# Shaping an antibody to fit 8-oxo-dGTP diphosphatase

The starting design is an antibody Fv that sits across strands and a helical patch of 8-oxo-dGTP diphosphatase from a Bdellovibrionales bacterium, mostly through VL. Nothing here has been made or tested; all structures and outcomes are computed predictions.

Target: MTKVVAGIIWNDDGQILIGKRGPQQGHLAGKWEFPGGKVESGETPEQALSREITEEIGIAINELAAFEELTWAYSGHPIHLIALSAKWAGGEPQALEHDELVWVLPELLSLYDFAPADWGLVFSLDPHYQITAQEKSSPSPEPHS

Starting design: VH: EVQLEQSGAELMKPGASVKISCKATGYIDINLIIEWIKQRPGHSLEWIGEIQPGSGKTYYNEKVKGKVTFTADASSNTAYMQLSSLTSEDSAVYYCARSNRAPLYWGQGTTLTVSS VL: DIELTQSPATLSVTPGDSVSLSCRASQSIRNNLHWYQQKSHESPRLLIKYVMFLMSGIPSRFSGSGSGTDFTLSINSVETEDFGVYFCQQTLEKPSTFGGGTKLDIK

The two are predicted to dock like this:
Amino acid sequence: MTKVVAGIIWNDDGQILIGKRGPQQGHLAGKWEFPGGKVESGETPEQALSREITEEIGIAINELAAFEELTWAYSGHPIHLIALSAKWAGGEPQALEHDELVWVLPELLSLYDFAPADWGLVFSLDPHYQITAQEKSSPSPEPHS
Amino acid sequence: EVQLEQSGAELMKPGASVKISCKATGYIDINLIIEWIKQRPGHSLEWIGEIQPGSGKTYYNEKVKGKVTFTADASSNTAYMQLSSLTSEDSAVYYCARSNRAPLYWGQGTTLTVSS
Amino acid sequence: DIELTQSPATLSVTPGDSVSLSCRASQSIRNNLHWYQQKSHESPRLLIKYVMFLMSGIPSRFSGSGSGTDFTLSINSVETEDFGVYFCQQTLEKPSTFGGGTKLDIK
Repeated sequence: MTKVVAGIIWNDDGQILIGKRGPQQGHLAGKWEFPGGKVESGETPEQALSREITEEIGIAINELAAFEELTWAYSGHPIHLIALSAKWAGGEPQALEHDELVWVLPELLSLYDFAPADWGLVFSLDPHYQITAQEKSSPSPEPHS
Repeated sequence: EVQLEQSGAELMKPGASVKISCKATGYIDINLIIEWIKQRPGHSLEWIGEIQPGSGKTYYNEKVKGKVTFTADASSNTAYMQLSSLTSEDSAVYYCARSNRAPLYWGQGTTLTVSS
Repeated sequence: DIELTQSPATLSVTPGDSVSLSCRASQSIRNNLHWYQQKSHESPRLLIKYVMFLMSGIPSRFSGSGSGTDFTLSINSVETEDFGVYFCQQTLEKPSTFGGGTKLDIK
């Protein structure tokens, strides 16, 4: 089972960083993801995330903490997805491997066409999936960006 | 990583009150939510409600209003559920659980027996 | 309150059989459906979040499918450790609710 790390990377405006997969991804080309990659032999998930974010995006992150672990078992290659939360700590994001990088409010994540395994994280982050009837004040407004 | 330890089994008479504790240890988020779930023998799980120990904010299932009161001690990361005016229908195993959009970590359960 | 109806109530199988357990919601809960396993005298264990996402350490023979009102838990080639009771839970609206359970028994 392939171990993959993904970053839930926050900025000071409460937005999360997501990236669009490049054209070399086959049927996953053009799908959105939380940045990360495979955990290499001898790495902790934290080390793997920091390495991947530096390589793919060129930013510093800190305050890494466990967020979520999921297994995606619906492909021929099951994935153990390890998500860590982190804060943007410096540098300007650069799309070094992604087609595009965007900062997105959690409530707008579901507007993006995520890779199948990443939807588990979207559900955990999007308040539209967690709002109870008593906590709703009105239907959520349409996204504005 | 988060562990929940509940207080021990209780044998109570009808009409009494009981207070069950749930202590969280390990990594504790300021936004921790403790949920309470009831299971009668041979029955499904019934959601009772929740409390955020950090803020004291609570939500109760309407079916248990007047029966159940949640409190918390944020300094010890302990949540409490008090049941009042006990009847035999209150005999059950009561679980506390820490949620992240669904209960991930469950306490070991507290068996309450209400008998004359 | 959103009702969850599980079927069948009991399912008797031999190890190696493949099975499907049904959970039906009284109204759409989108993808807010989770599956638990409970063995005798134990706390429930979360198997699957959001219909199809297996928790860490859950064997890949478990899978989930569905959306809206109709959901299925599938076990491909049941093993002896899989016997017990399975519950579904919705978390779209408070109060959160659970299904009545499906008991998976050895034949």

Numbering is sequential along each chain. Binder residues are marked VH or VL; all others are the target's.

VL F53 rests in a largely hydrophobic patch around W72 and F123, while VL K49 forms a salt bridge with E68. VH N100 hydrogen-bonds to E68, and VH R101 to the S124 backbone.

## 1. VL M55S

Problem: VL M55, in CDR-L2, only grazes E69 and T71. What happens with a small, polar serine?

Solution: Predicted binding is stronger, and this becomes the working design. Serine only brushes T71, but the pose shifts: VH R101 meets F67, VL R30 forms a salt bridge with D126, and VL K49 hydrogen-bonds to the E69 backbone. The benefit probably comes from this resettling.

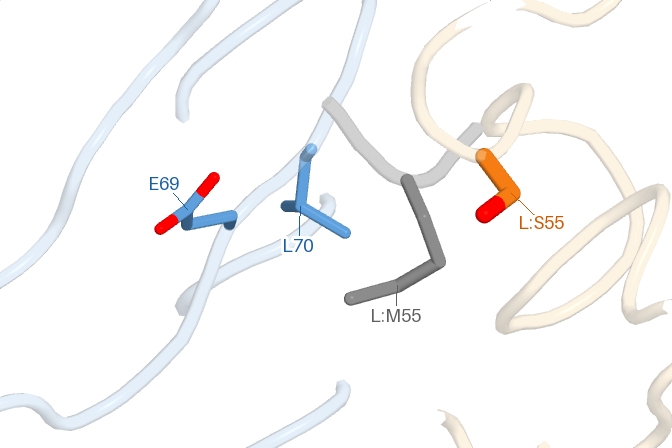
VL M55S near E69 and L70, with the old side chain gray, the new one orange and target residues blue. These views use one predicted model apiece and draw its polar contacts as dashes; the description keeps to bonds found in a majority of the models.

## 2. VH Y59A, VH R101M and VL Y50F

Problem: VH Y59 (CDR-H2) grazes S140. VH R101 (CDR-H3) lies against F67 and S124, bonding to the latter's backbone, and VL Y50 (CDR-L2) rests on F123 and S124. How do less polar replacements fare?

Solution: The variant is expected to be a much weaker binder and has no reliable pose. Losing arginine's hydrogen bond may contribute, but the edits cannot be separated.

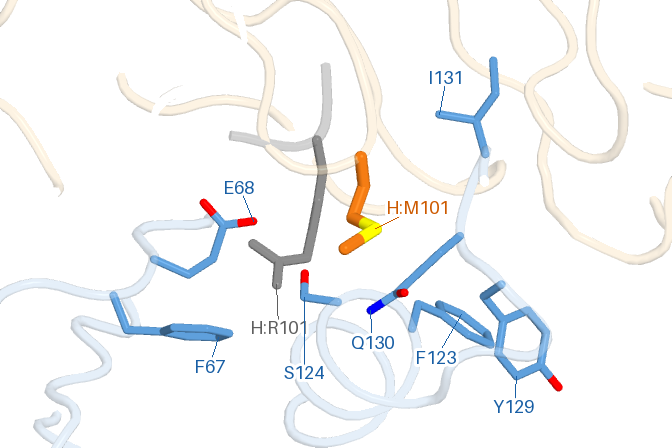
VH R101M with F67, S124 and Y129.

## 3. VL E93N

Problem: VL E93, in CDR-L3, skims H128 and Y129. Does its charge matter?

Solution: Predicted binding hardly changes, so glutamate stays. Asparagine skims the same residues, although the pose shifts and VH R101 leaves F67. The charge seems to contribute little in this design.

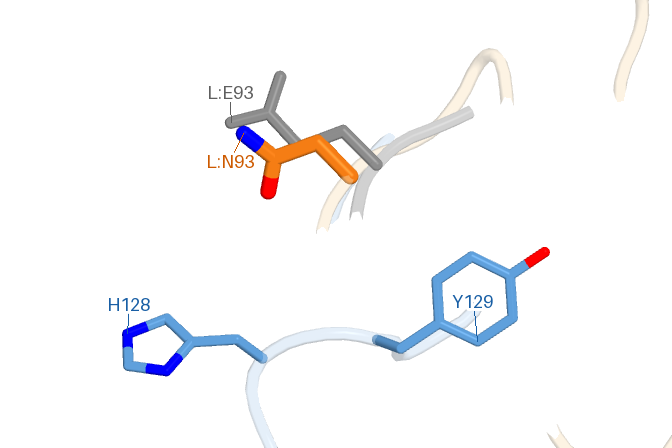
VL E93N beside H128 and Y129.

## 4. VL S55W

Problem: VL S55 lightly touches T71. What does a large aromatic side chain do here?

Solution: Predicted binding is weaker, and serine stays. No dependable pose emerges, so crowding by tryptophan against the target's strand is only a guess.

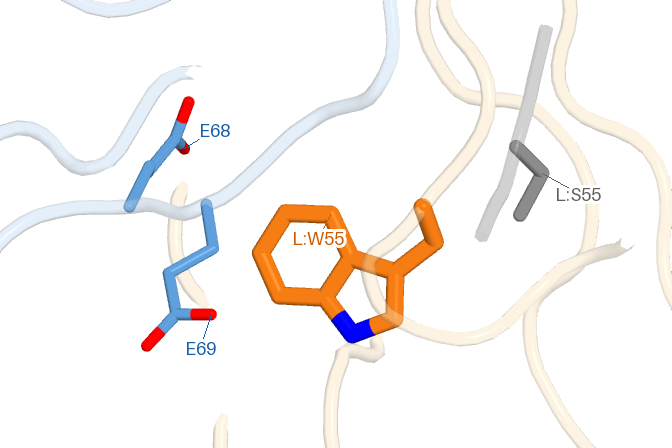
VL S55W near E68 and E69.

## 5. VL L92Y

Problem: VL L92, in CDR-L3, just reaches H128 and Y129. How does tyrosine compare?

Solution: This variant is expected to be a much stronger binder and becomes the working design. Tyrosine lies against H128, and its backbone hydrogen-bonds to that of Y129. In the shifted pose, VH Y59 meets A133, while VH R101 trades F67 for Y129 and a bond to the D126 backbone. The flat ring plausibly suits histidine better than branched leucine does.

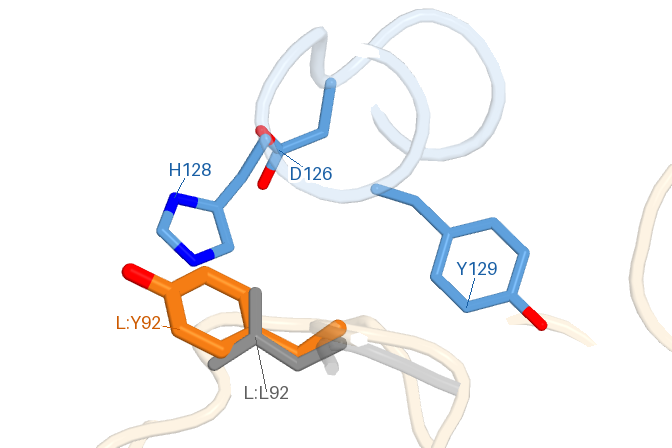
VL L92Y with D126, H128 and Y129.

## 6. VL S56T

Problem: VL S56, in CDR-L2, grazes T71. What does an extra methyl group bring?

Solution: Predicted binding is about the same, and serine stays. Threonine brushes E69, T71 and H80, while VL M52 and VL G64 lose contacts with Y74, and VH R101 loses its D126 bond. This edge appears tolerant of small changes.

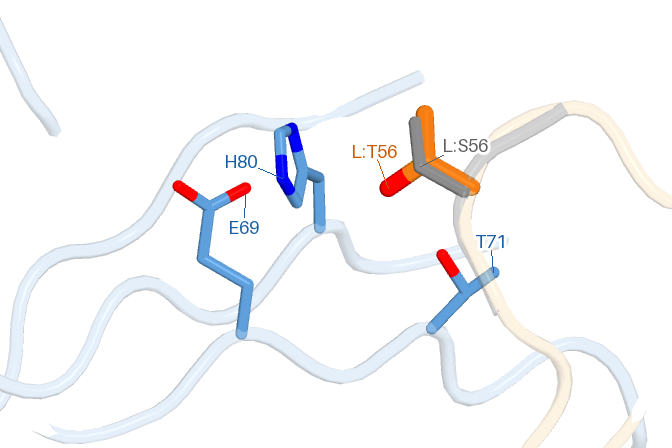
VL S56T with E69, T71 and H80.

## 7. VL E93Y

Problem: VL E93 now rests against T132. What follows if it becomes aromatic?

Solution: Predicted binding is far weaker, so the edit is dropped. Tyrosine meets Q134 instead, and the pose shifts: VH Y59 leaves A133, VH R101 leaves Y129, and VL N32 loses its hydrogen bond to D126. Accommodating the bulky ring probably costs these contacts.

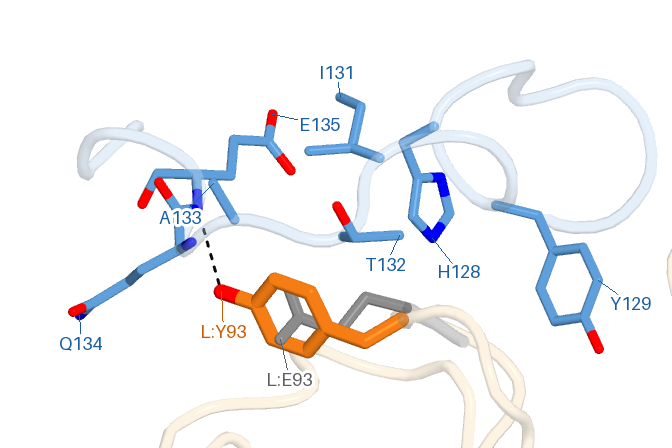
VL E93Y near T132, A133 and Q134.

## 8. VL Y92F

Problem: VL Y92 lies on H128 and pairs backbones with Y129. What role does its hydroxyl play?

Solution: The variant is expected to bind about equally well, and tyrosine stays. Phenylalanine keeps both contacts, and the VL K94 backbone gains a bond to K136. The ring, rather than the hydroxyl, appears to matter.

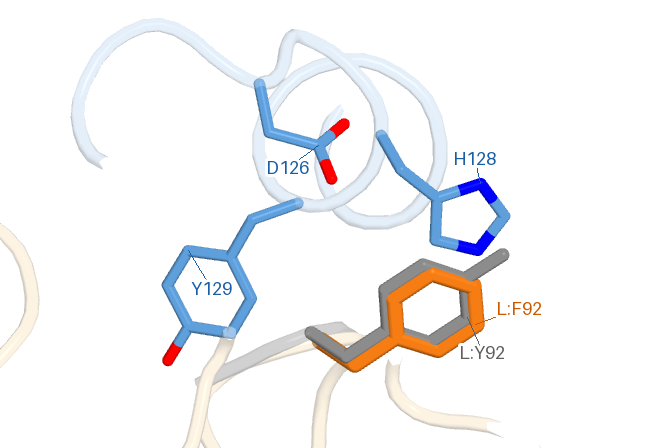
VL Y92F with D126, H128 and Y129.

## 9. VH Y59L

Problem: VH Y59 now leans on A133 and K136. How does leucine fare?

Solution: Predicted binding holds level, and the edit is not kept. Leucine retains only K136, while the VL K94 backbone gains a bond to that residue. A ring seems dispensable here.

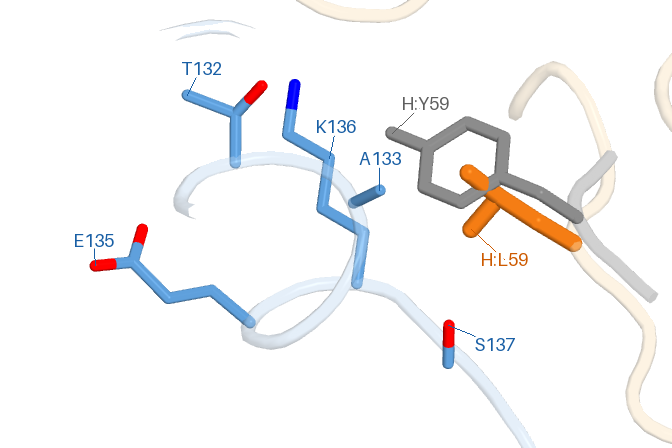
VH Y59L near A133, K136 and S137.

## 10. VL F53P

Problem: VL F53, in CDR-L2, contacts L70, W72, A117, W119, G120 and F123. What does proline do in its place?

Solution: A much weaker binder is expected, with no trustworthy pose, so phenylalanine stays. Proline probably cannot fill this hydrophobic patch and may also distort the loop.

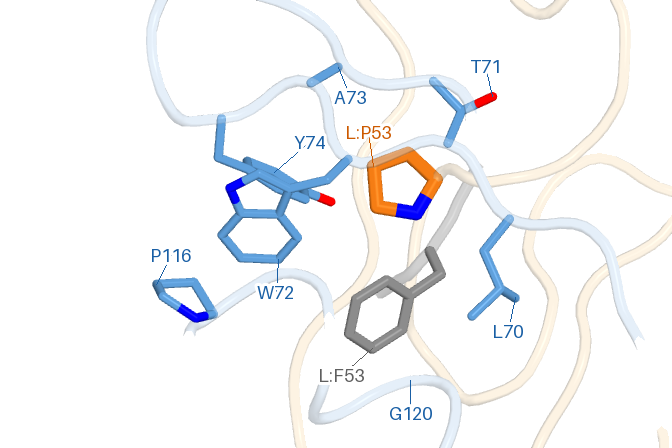
VL F53P laid onto the earlier pose, with L70, W72 and G120.

## 11. VH N100V

Problem: VH N100, in CDR-H3, now hydrogen-bonds to the F67 backbone. What if it becomes nonpolar?

Solution: Predicted binding is essentially unchanged, and asparagine stays. Valine lies against F67, as does VH R101, which gives up Y129 and its D126 bond. The new packing may roughly offset the losses.

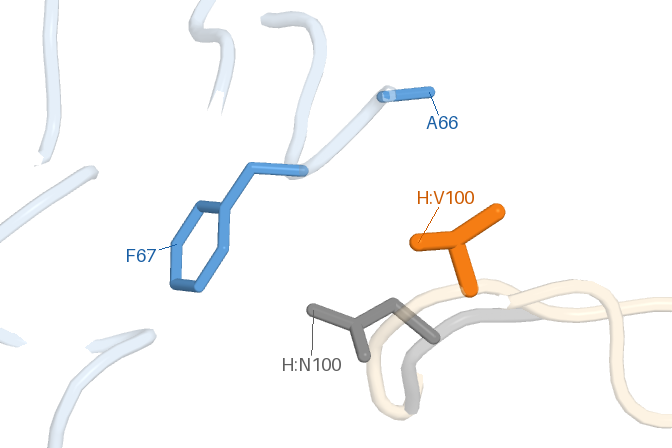
VH N100V beside A66 and F67.

## 12. VL T91N

Problem: VL T91, in CDR-L3, sits against Y129. How does an amide side chain compare?

Solution: Predicted binding is much weaker, and threonine stays. Asparagine still meets Y129, so that contact does not explain the result. The shifted pose may: VH R101 gains F67 but loses its D126 bond, VH N100 loses its F67 bond, and VH Y59 leaves A133.

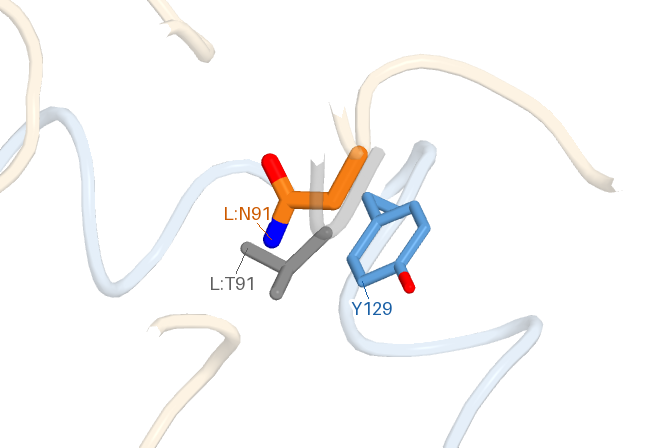
VL T91N beside Y129.

## 13. VH Y59L, VL N32H and VL E93L

Problem: VH Y59 contacts A133 and K136, VL N32 (CDR-L1) hydrogen-bonds to D126, and VL E93 touches T132. What happens when all three change?

Solution: The variant is expected to be a far weaker binder and is set aside. VH L59 has no stable contact, VL H32 meets D126 without the hydrogen bond, and VL L93 merely grazes Y129, T132 and K136. VL Y92 loses its backbone bond, and VH R101 trades D126 and Y129 for F67. Since VH Y59L alone is neutral, suspicion falls on the VL edits or the combination.

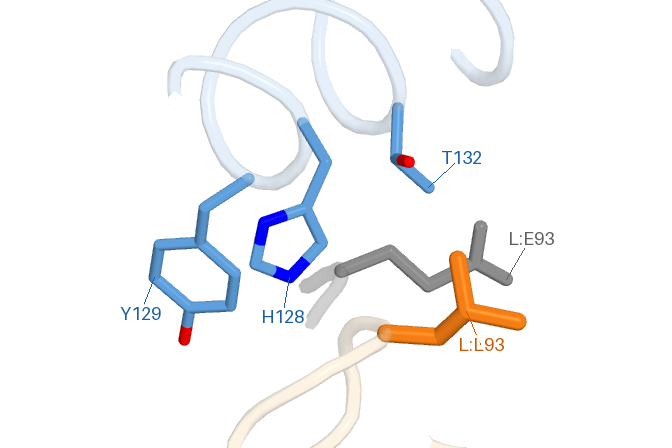
VL E93L with H128, Y129 and T132.

## 14. VH Y27I, VL Y50M and VL M52R

Problem: VH Y27 (CDR-H1) skims A66. In CDR-L2, VL Y50 bonds to E68 and rests on F123 and S124, while VL M52 lies against W72 and Y74, its backbone bonding to Y74. How does this combination fare?

Solution: Predicted binding is far weaker, no reliable pose emerges, and the edits are discarded. Losing the VL Y50 ring and hydroxyl, or placing a charge by the hydrophobic patch, could be responsible; neither is isolated.

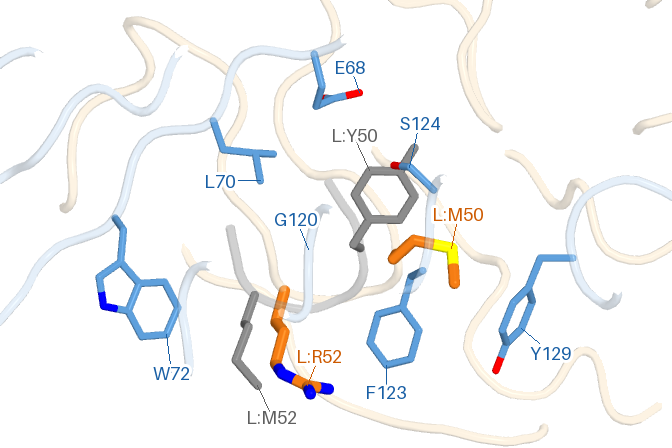
VL Y50M and VL M52R with E68, W72, F123 and S124.

## 15. VH I30K, VH N100L and VL S55M

Problem: VH I30 (CDR-H1) has no stable contact, VH N100 bonds to the F67 backbone, and VL S55 grazes T71. What do these edits do together?

Solution: Predicted binding is stronger, and all three enter the working design. VH L100 lies along A66, F67, E68 and E69, VH K30 still lacks a steady partner, and VL M55 brushes E69 and T71. The pose shifts, bringing VH Y27, VH D29 and VH N31 onto P45, A66 and A65, respectively. VH Y59 leaves A133, VH R101 loses its D126 bond, and VL M52 no longer rests on Y74.

Leucine's longer reach than valine's may help, but no edit can be credited alone. Methionine's return suggests that serine's earlier advantage depends on context or is outweighed here.

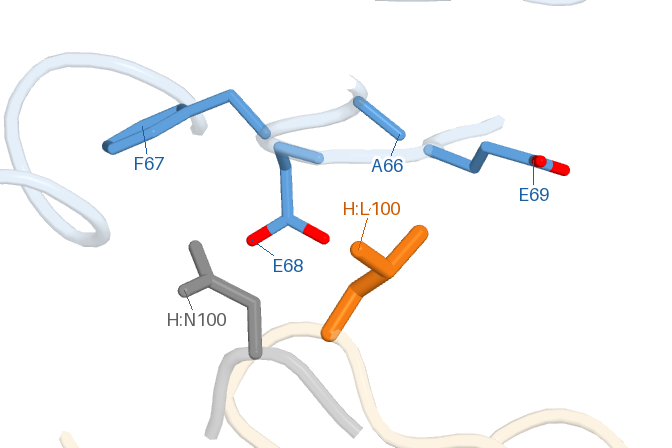
VH N100L with A66, F67, E68 and E69.

## What this target wants

Variant 15 is the best overall, with far stronger predicted binding than the start. It carries VH I30K, VH N100L and VL L92Y.

Final design: VH: EVQLEQSGAELMKPGASVKISCKATGYIDKNLIIEWIKQRPGHSLEWIGEIQPGSGKTYYNEKVKGKVTFTADASSNTAYMQLSSLTSEDSAVYYCARSLRAPLYWGQGTTLTVSS VL: DIELTQSPATLSVTPGDSVSLSCRASQSIRNNLHWYQQKSHESPRLLIKYVMFLMSGIPSRFSGSGSGTDFTLSINSVETEDFGVYFCQQTYEKPSTFGGGTKLDIK

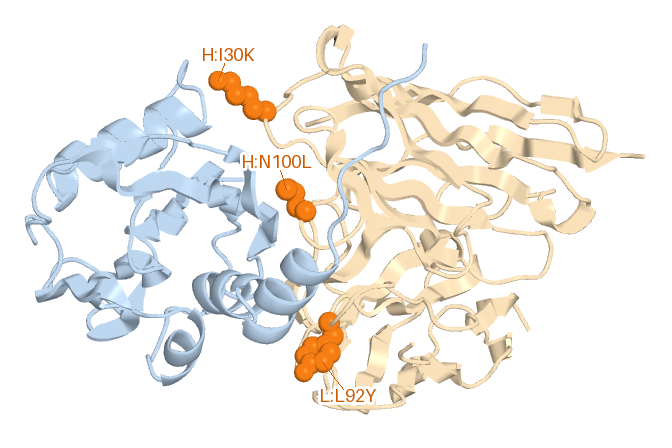
The final complex, with the target pale blue, the binder pale orange and side chains that differ from the start as orange spheres.

The predictions favor aromatic rings at two sites: VL F53 in the patch around W72 and F123, and tyrosine or phenylalanine at VL 92 against H128. The favored design also gives the target's acids polar partners, with VL K49 and VL Y50 at E68, and VL R30 and VL N32 at D126. VH R101 holds the S124 backbone, and nonpolar VH L100 covers the strand around F67. Support for these polar partners and VH residues comes only from modelled contacts and combined edits.

Modest changes at VL 56 and VH 59 appear tolerated. The predictions disfavor proline at VL 53, tryptophan at VL 55, asparagine at VL 91 and tyrosine at VL 93, along with combinations that strip several established contacts at once.